Designing an antibody Fv against a coiled coil domain-containing protein

The target is a coiled coil domain-containing protein from Gammaproteobacteria: MSKSRDQMVAAIKAQLDETNEMLDDLEKKASKASSDAQAKYEEQIAKLQKQSEEVQTKLTEMAKAGEESWRELLAEAEKMRDAFIHSINYFRSQL

The starting Fv, numbered sequentially along each chain: VH: EVQLQQPGPVLVKPGPSVKISCKASGFFLTSPQLHWVKQSHGKSLEWIGLVVMGSGKTYYNQQFKGKATLTVDTSSSTAYMDLNSLTSEDSAVYYCTRTKPTGWYMDVWGTGTTVTVSS VL: QIVLTQSPALMAASPGEKVTITCSVSSSVFSSYLHWYQQKSETSPKPWIYGTSKLASGVPVRFSGSGSGTSYSLTISSMEAEDAATYYCQQLFDTPYTFGGGTKLEIK

A model of the two together, with the target as the first chain:
Amino acid sequence: MSKSRDQMVAAIKAQLDETNEMLDDLEKKASKASSDAQAKYEEQIAKLQKQSEEVQTKLTEMAKAGEESWRELLAEAEKMRDAFIHSINYFRSQL
Amino acid sequence: EVQLQQPGPVLVKPGPSVKISCKASGFFLTSPQLHWVKQSHGKSLEWIGLVVMGSGKTYYNQQFKGKATLTVDTSSSTAYMDLNSLTSEDSAVYYCTRTKPTGWYMDVWGTGTTVTVSS
Amino acid sequence: QIVLTQSPALMAASPGEKVTITCSVSSSVFSSYLHWYQQKSETSPKPWIYGTSKLASGVPVRFSGSGSGTSYSLTISSMEAEDAATYYCQQLFDTPYTFGGGTKLEIK
């Protein structure tokens, strides 16, 4: 494994874990809400969970990629991570 | 809190099928990945596959394709595993478990369903 | 398929002893996807150590994990009776996801 790929994988993984902690916090807040609010939050949280899984999947692909292909996957992983972070921050700001 | 409830032990005959439920409770009922794991009588754990709870999409360990069928009923937040063509080799404890997004590990496990296939 | 081989399969330790359990992985995995579970008799596995070295909620600090690539370990700095259990390593890096064969740890 190249040192540069491993460093980028570790950096994106750390950002993903930090963003997922925000998602965990949203899930906890939603679980304490009224049943009407829970249905609304459940849909939004399901979409965020899907985005998190997609970033995780892309990161795993990048971690397995060879020297010639991982940089293209890095660009995709960074875009997906940024979209996930944006979605989390937007949903948090609406609370 | 998220809980995964499974039925208690079942005794079944060789040949037909058995369907094991895994009911998710708590706010996180739409967790994207729910896995199934086989444990043969106090021994190794084998990953059977997963279902994405929101879409019903499945991924299987090749060793369990044709043996196990994973489905979900989103209206009841319940996942199912159907084991067909039962033999004594299917006798095991079967767990459902979810992947926690933070850290990407199996944080919540069902209580397990012991399946005994007897003649 | 990534094969995880645990060593030893069975061991016993006296209270206070240092315990080390190893997990050898047939091809390199990223350490963030290498996990450990504790299972006691007649119960479901519990998350124990995740991402090689991070303790799951409620796990005593006498437990630690380390490793990279193909070689990983779980260490108990000072064995206690409650630590008697079977420990499984797992990789969630590549499908099919796989577990080690387990290490049964007994108290002496």

All structures and outcomes here come from computation, not from measurements of binding.

1. What do heavy-chain F27S and T102H do to the starting design? They make it a far poorer predicted binder, and both are dropped. In the parent sequence, Phe27 lies against target Ala30, Ser31, Gln38 and Glu42, while Thr102 hydrogen-bonds to target Asp24 and the backbone of Asn20 and Glu21. The variant cannot be placed reliably, so the lost ring, the bulkier histidine or both could be responsible.

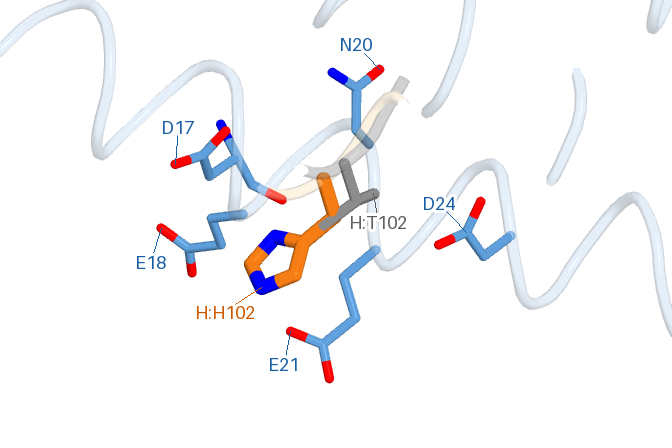
Heavy-chain T102H, with the old side chain in gray, the new one in orange and target residues, including Asn20, Glu21 and Asp24, in blue. Here and below, any dashes link polar atoms that lie close in one sampled model; the text counts only contacts that most of the models share.

2. How does heavy-chain T30R fare with light-chain K54L? The pair scores about level with the parent sequence and is not kept. Arg30 trades threonine's contact with target Glu42 for one with Ala46 and a backbone hydrogen bond to Gln49. Light-chain Lys54 only grazes target Asp17, and leucine finds no lasting partner, so gains and losses may cancel.

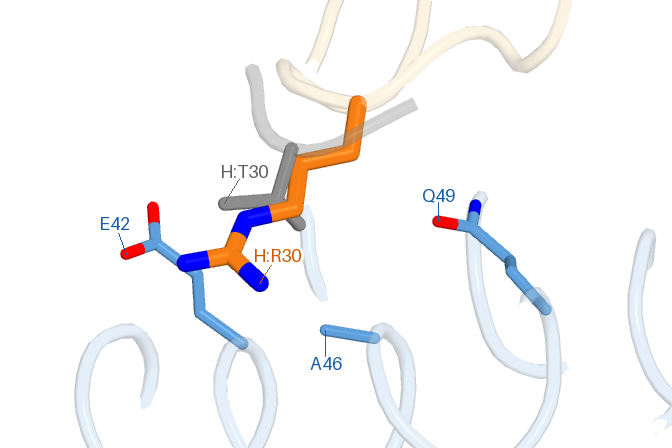
Heavy-chain T30R beside target Glu42, Ala46 and Gln49.

3. What follows from heavy-chain F27A and P32M? The modelled interaction gets stronger, and both are carried forward. Ala27 gives up phenylalanine's packing and merely brushes target Ser31, while Met32 loses proline's faint contact with target Gln49 and Glu53. Elsewhere, heavy-chain Thr30 gains packing with target Ala46, and heavy-chain Thr102 with target Glu21. The loop may settle more comfortably, but the replaced residues' own contacts do not explain the gain.

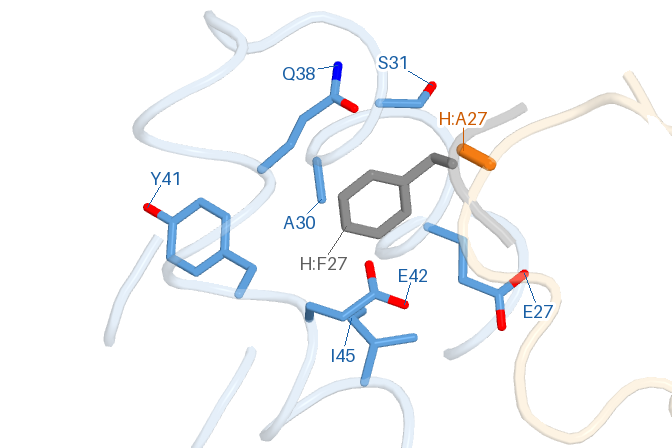
Heavy-chain F27A among target residues including Ala30, Ser31, Gln38 and Glu42.

4. What does heavy-chain Q33H do alone? It gives a better predicted binder, which becomes the parent sequence. Histidine keeps glutamine's hydrogen bond to target Glu53 and also rests against that residue. A flat, polar ring can do both jobs, which seems to outweigh a hydrogen bond lost between heavy-chain Thr102 and the backbone of target Asn20.

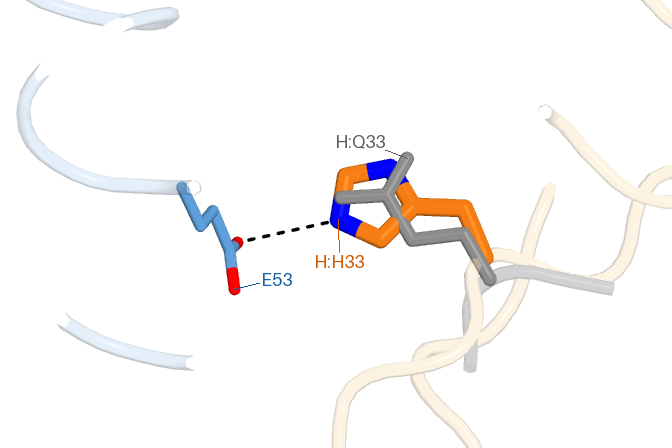
Heavy-chain Q33H next to target Glu53.

5. How does the design respond to heavy-chain G103R with light-chain D94E? It scores above the parent sequence, and both replacements stay. Gly103 offers a backbone hydrogen bond to target Asp17, whereas arginine forms a salt bridge with Asp24, a plausible match for this acidic stretch of helix. Light-chain Glu94 preserves aspartate's salt bridge to target Lys64. The Fv also shifts, bringing heavy-chain Phe28 onto target Gln38 and Tyr41, so no single change can take the credit.

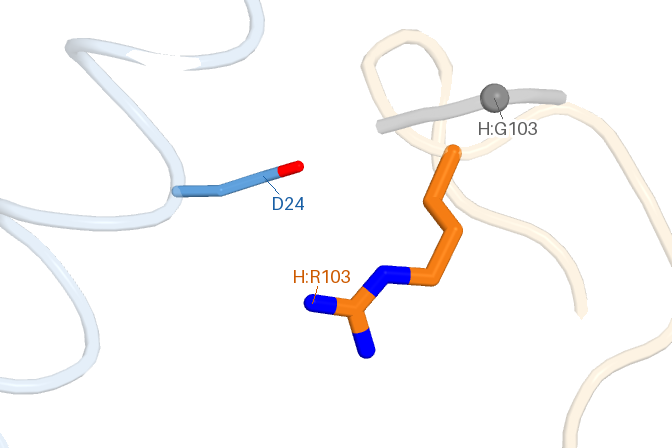
Heavy-chain G103R near target Asp24, with the old binder laid onto the new pose.

6. What comes of heavy-chain L29P and P101T? The modelled interaction gets much weaker, and the parent sequence stands. Leu29 hardly reaches target Glu42, but Pro101 sits against target Gln49, Ser52 and Glu53. Proline restricts the backbone, so adding one and removing another could reshape both loops, though this step yields no dependable structure to check.

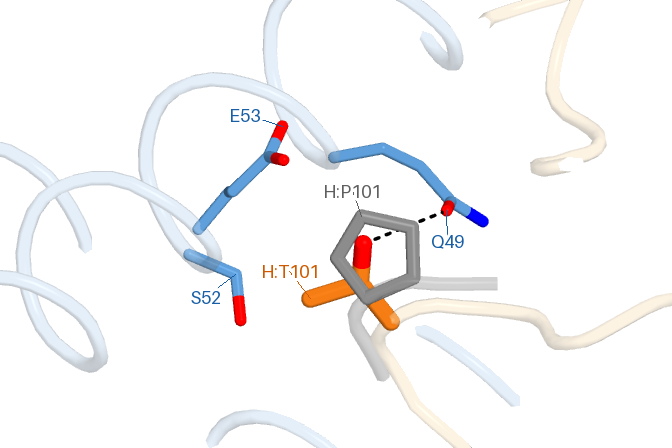
Heavy-chain P101T with target Gln49, Ser52 and Glu53.

7. How does heavy-chain P101H fare by itself? It scores far below the parent sequence and is discarded. Proline's fit against target Gln49, Ser52 and Glu53 gives way to a complex too uncertain to interpret. This step isolates the position and suggests that the compact, rigid ring matters, which also fits the threonine result.

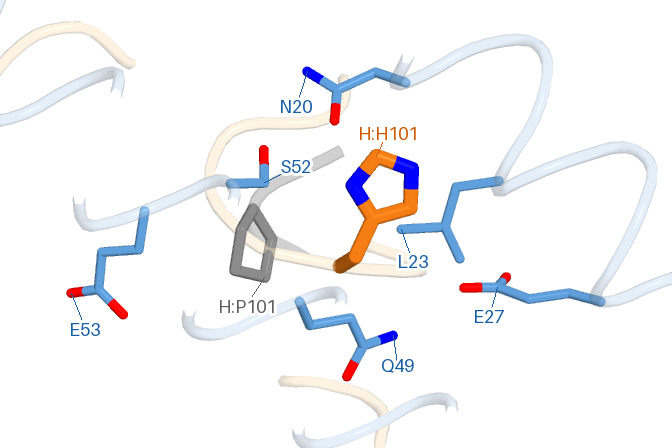
Heavy-chain P101H amid target residues including Leu23, Gln49, Ser52 and Glu53.

8. What is the effect of light-chain F30L and Y33E? The variant is a much poorer predicted binder and is set aside. Phe30 covers target Val9, Leu59, Thr60 and Ala63, while leucine reaches only Val9 and Ala63. Glu33 keeps tyrosine's hydrogen bond to target Gln56 but not its packing, and heavy-chain Phe28 slips off target Gln38, Tyr41 and Ile45. Lost aromatic surface is a likely cause, though each ring's share is unknown.

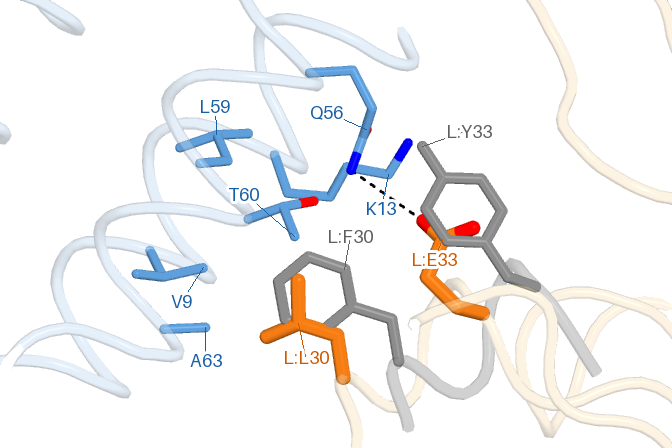
Light-chain F30L and Y33E with target Val9, Lys13, Gln56, Leu59, Thr60 and Ala63.

9. What happens when heavy-chain T102S removes a methyl group? The modelled interaction gets stronger, and serine joins the parent sequence. It retains threonine's hydrogen bonds to target Asp24 and Gln49 and its packing with Asn20 and Leu23, shedding only the packing with Gln49. Light-chain Lys54 gains a salt bridge to target Glu21, while heavy-chain Lys100 loses one to target Asp24. The smaller residue may fit the hydroxyl between the helices more easily.

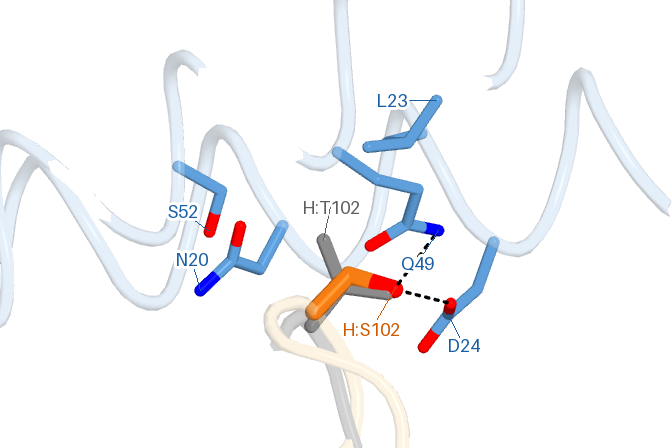
Heavy-chain T102S among target Asn20, Leu23, Asp24, Gln49 and Ser52.

10. Where does heavy-chain A27H leave the design? It scores below the parent sequence, so alanine stays. Ala27 only skims target Ser31 and Gln38, whereas histidine presses on the first and hydrogen-bonds to the second. These added contacts do not explain the decline, although a ring here might compete with heavy-chain Phe28, which uses the same patch.

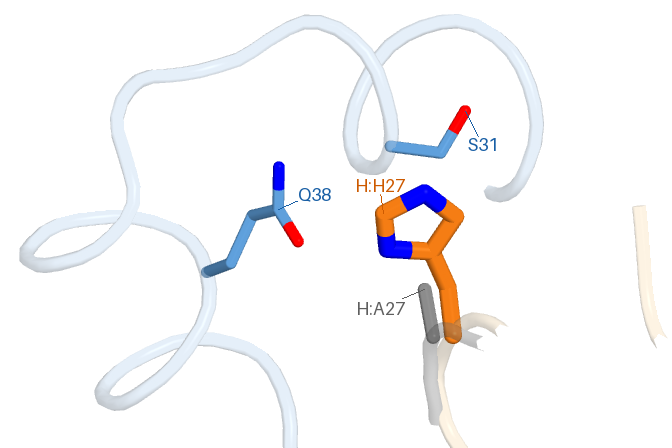
Heavy-chain A27H beside target Ser31 and Gln38.

11. What results from heavy-chain S102T with light-chain F30D? This is a far poorer predicted binder, and neither replacement is kept. The Fv shifts, and Thr102 lacks serine's hydrogen bonds to target Asp24 and Gln49. Asp30 makes no lasting contact where phenylalanine covers target Val9, Leu59, Thr60 and Ala63. A charge probably suits that largely nonpolar patch badly, but this step also undoes a favorable replacement.

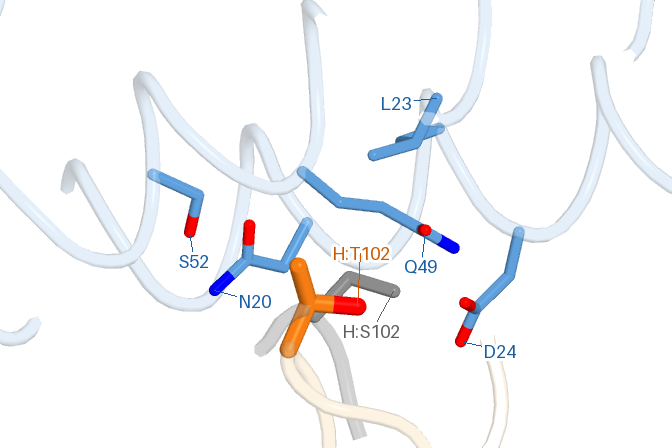
Heavy-chain S102T with target Asn20, Leu23, Asp24, Gln49 and Ser52.

12. What does heavy-chain S31Y bring? The modelled interaction gets weaker, and serine remains. Tyrosine keeps serine's contacts with target Ala46 and Gln49, adds Ile45 and hydrogen-bonds to Glu27. However, heavy-chain Ser102 leaves target Leu23, light-chain Ser32 loses its hydrogen bond to target Lys13, and light-chain Lys54 parts from target Glu21. The large ring may gain local contact at the expense of the wider fit.

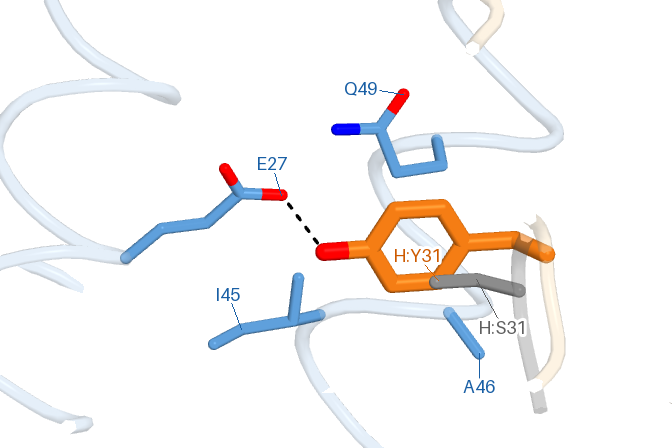
Heavy-chain S31Y near target Glu27, Ile45, Ala46 and Gln49.

13. How do heavy-chain S31K and light-chain L92S compare with the parent sequence? Together they score far below it and are dropped. Heavy-chain Ser31 nestles against target Ala46 and Gln49, while light-chain Leu92 has no regular contact with the target. The variant's placement is uncertain: lysine may crowd the site, or leucine may be needed to support the antibody's own loops.

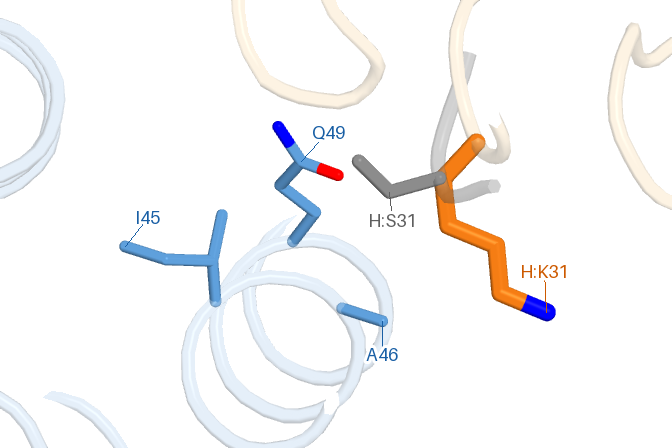
Heavy-chain S31K beside target Ile45, Ala46 and Gln49.

14. What about heavy-chain F28L with light-chain F93Y? The modelled interaction gets far weaker, leaving the parent sequence in place. Phe28 spreads across target Glu27, Ala30, Ser31, Gln38, Tyr41, Glu42 and Ile45, and Phe93 leans on target Thr60 and Lys64. No trustworthy arrangement emerges for the variant. Leucine may underfill the broad patch, or tyrosine's hydroxyl may be hard to accommodate.

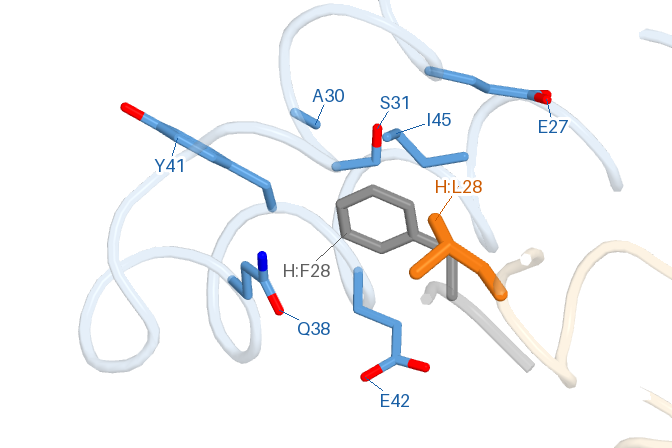
Heavy-chain F28L among target residues including Glu27, Gln38, Tyr41 and Ile45.

15. What do heavy-chain T30K and G54D produce? They give a poorer predicted binder and are not retained. Lys30 keeps the packing and backbone hydrogen bond with target Glu42 but loses threonine's side-chain hydrogen bond, and no salt bridge replaces it. Neither glycine nor aspartate at position 54 holds onto the target. The lost bond may matter, as may an indirect effect of replacing a flexible glycine.

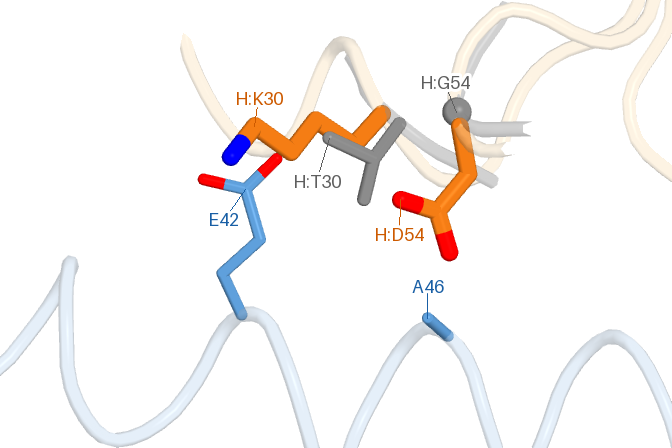
Heavy-chain T30K and G54D with target Glu42 and Ala46.

16. How does heavy-chain S102G turn out? It scores far below the parent sequence, so serine is kept. Ser102 hydrogen-bonds to target Asp24 and Gln49 and touches Asn20 and Leu23, whereas the glycine variant has no well-defined position on the target. Glycine removes the hydroxyl and loosens the backbone, so smallness alone is apparently not enough.

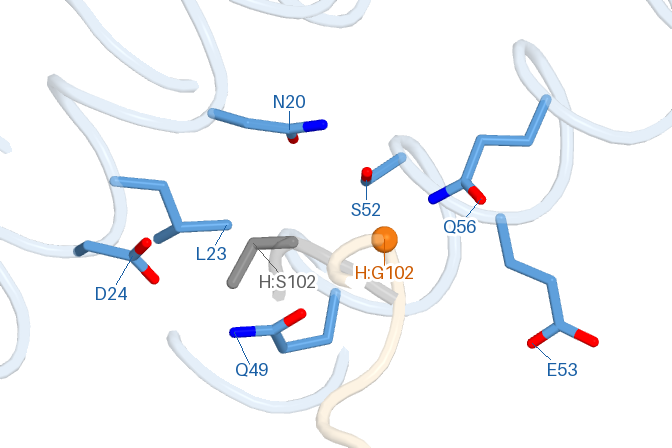
Heavy-chain S102G, laid onto the earlier design's pose, near target residues including Asn20, Leu23, Asp24 and Gln49.

The best design comes from step 9 and is a far better predicted binder than the start, with a confidently modelled interface. It carries heavy-chain F27A, P32M, Q33H, T102S and G103R, plus light-chain D94E: VH: EVQLQQPGPVLVKPGPSVKISCKASGAFLTSMHLHWVKQSHGKSLEWIGLVVMGSGKTYYNQQFKGKATLTVDTSSSTAYMDLNSLTSEDSAVYYCTRTKPSRWYMDVWGTGTTVTVSS VL: QIVLTQSPALMAASPGEKVTITCSVSSSVFSSYLHWYQQKSETSPKPWIYGTSKLASGVPVRFSGSGSGTSYSLTISSMEAEDAATYYCQQLFETPYTFGGGTKLEIK

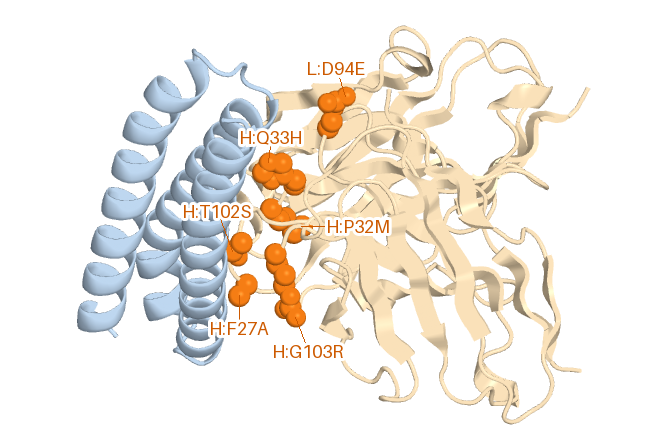
The whole final complex, with the target in pale blue, the binder in pale orange and side chains that differ from the start as orange spheres.

Against this helical target, the predictions favor a compact heavy-chain center: proline at 101 against target Gln49, Ser52 and Glu53, and a small hydroxyl side chain at 102 linking target Asp24 and Gln49. Heavy-chain position 33 does better with histidine than glutamine.

On the flanks they favor aromatic rings, although that evidence comes from paired replacements. Heavy-chain Phe28 covers the patch around target Tyr41 and Ile45, while light-chain Phe30, Tyr33 and Phe93 meet target Val9, Gln56 and Thr60, respectively. Complementary charges complete the modelled interface, with heavy-chain Lys100 facing target Glu27, and light-chain Lys54 and Glu94 facing target Glu21 and Lys64.

The predictions argue against trimming those rings and, in the heavy chain, against replacing Pro101, removing the hydroxyl at 102, or adding bulk at 27 and 31, where extra contacts come with a weaker modelled interaction.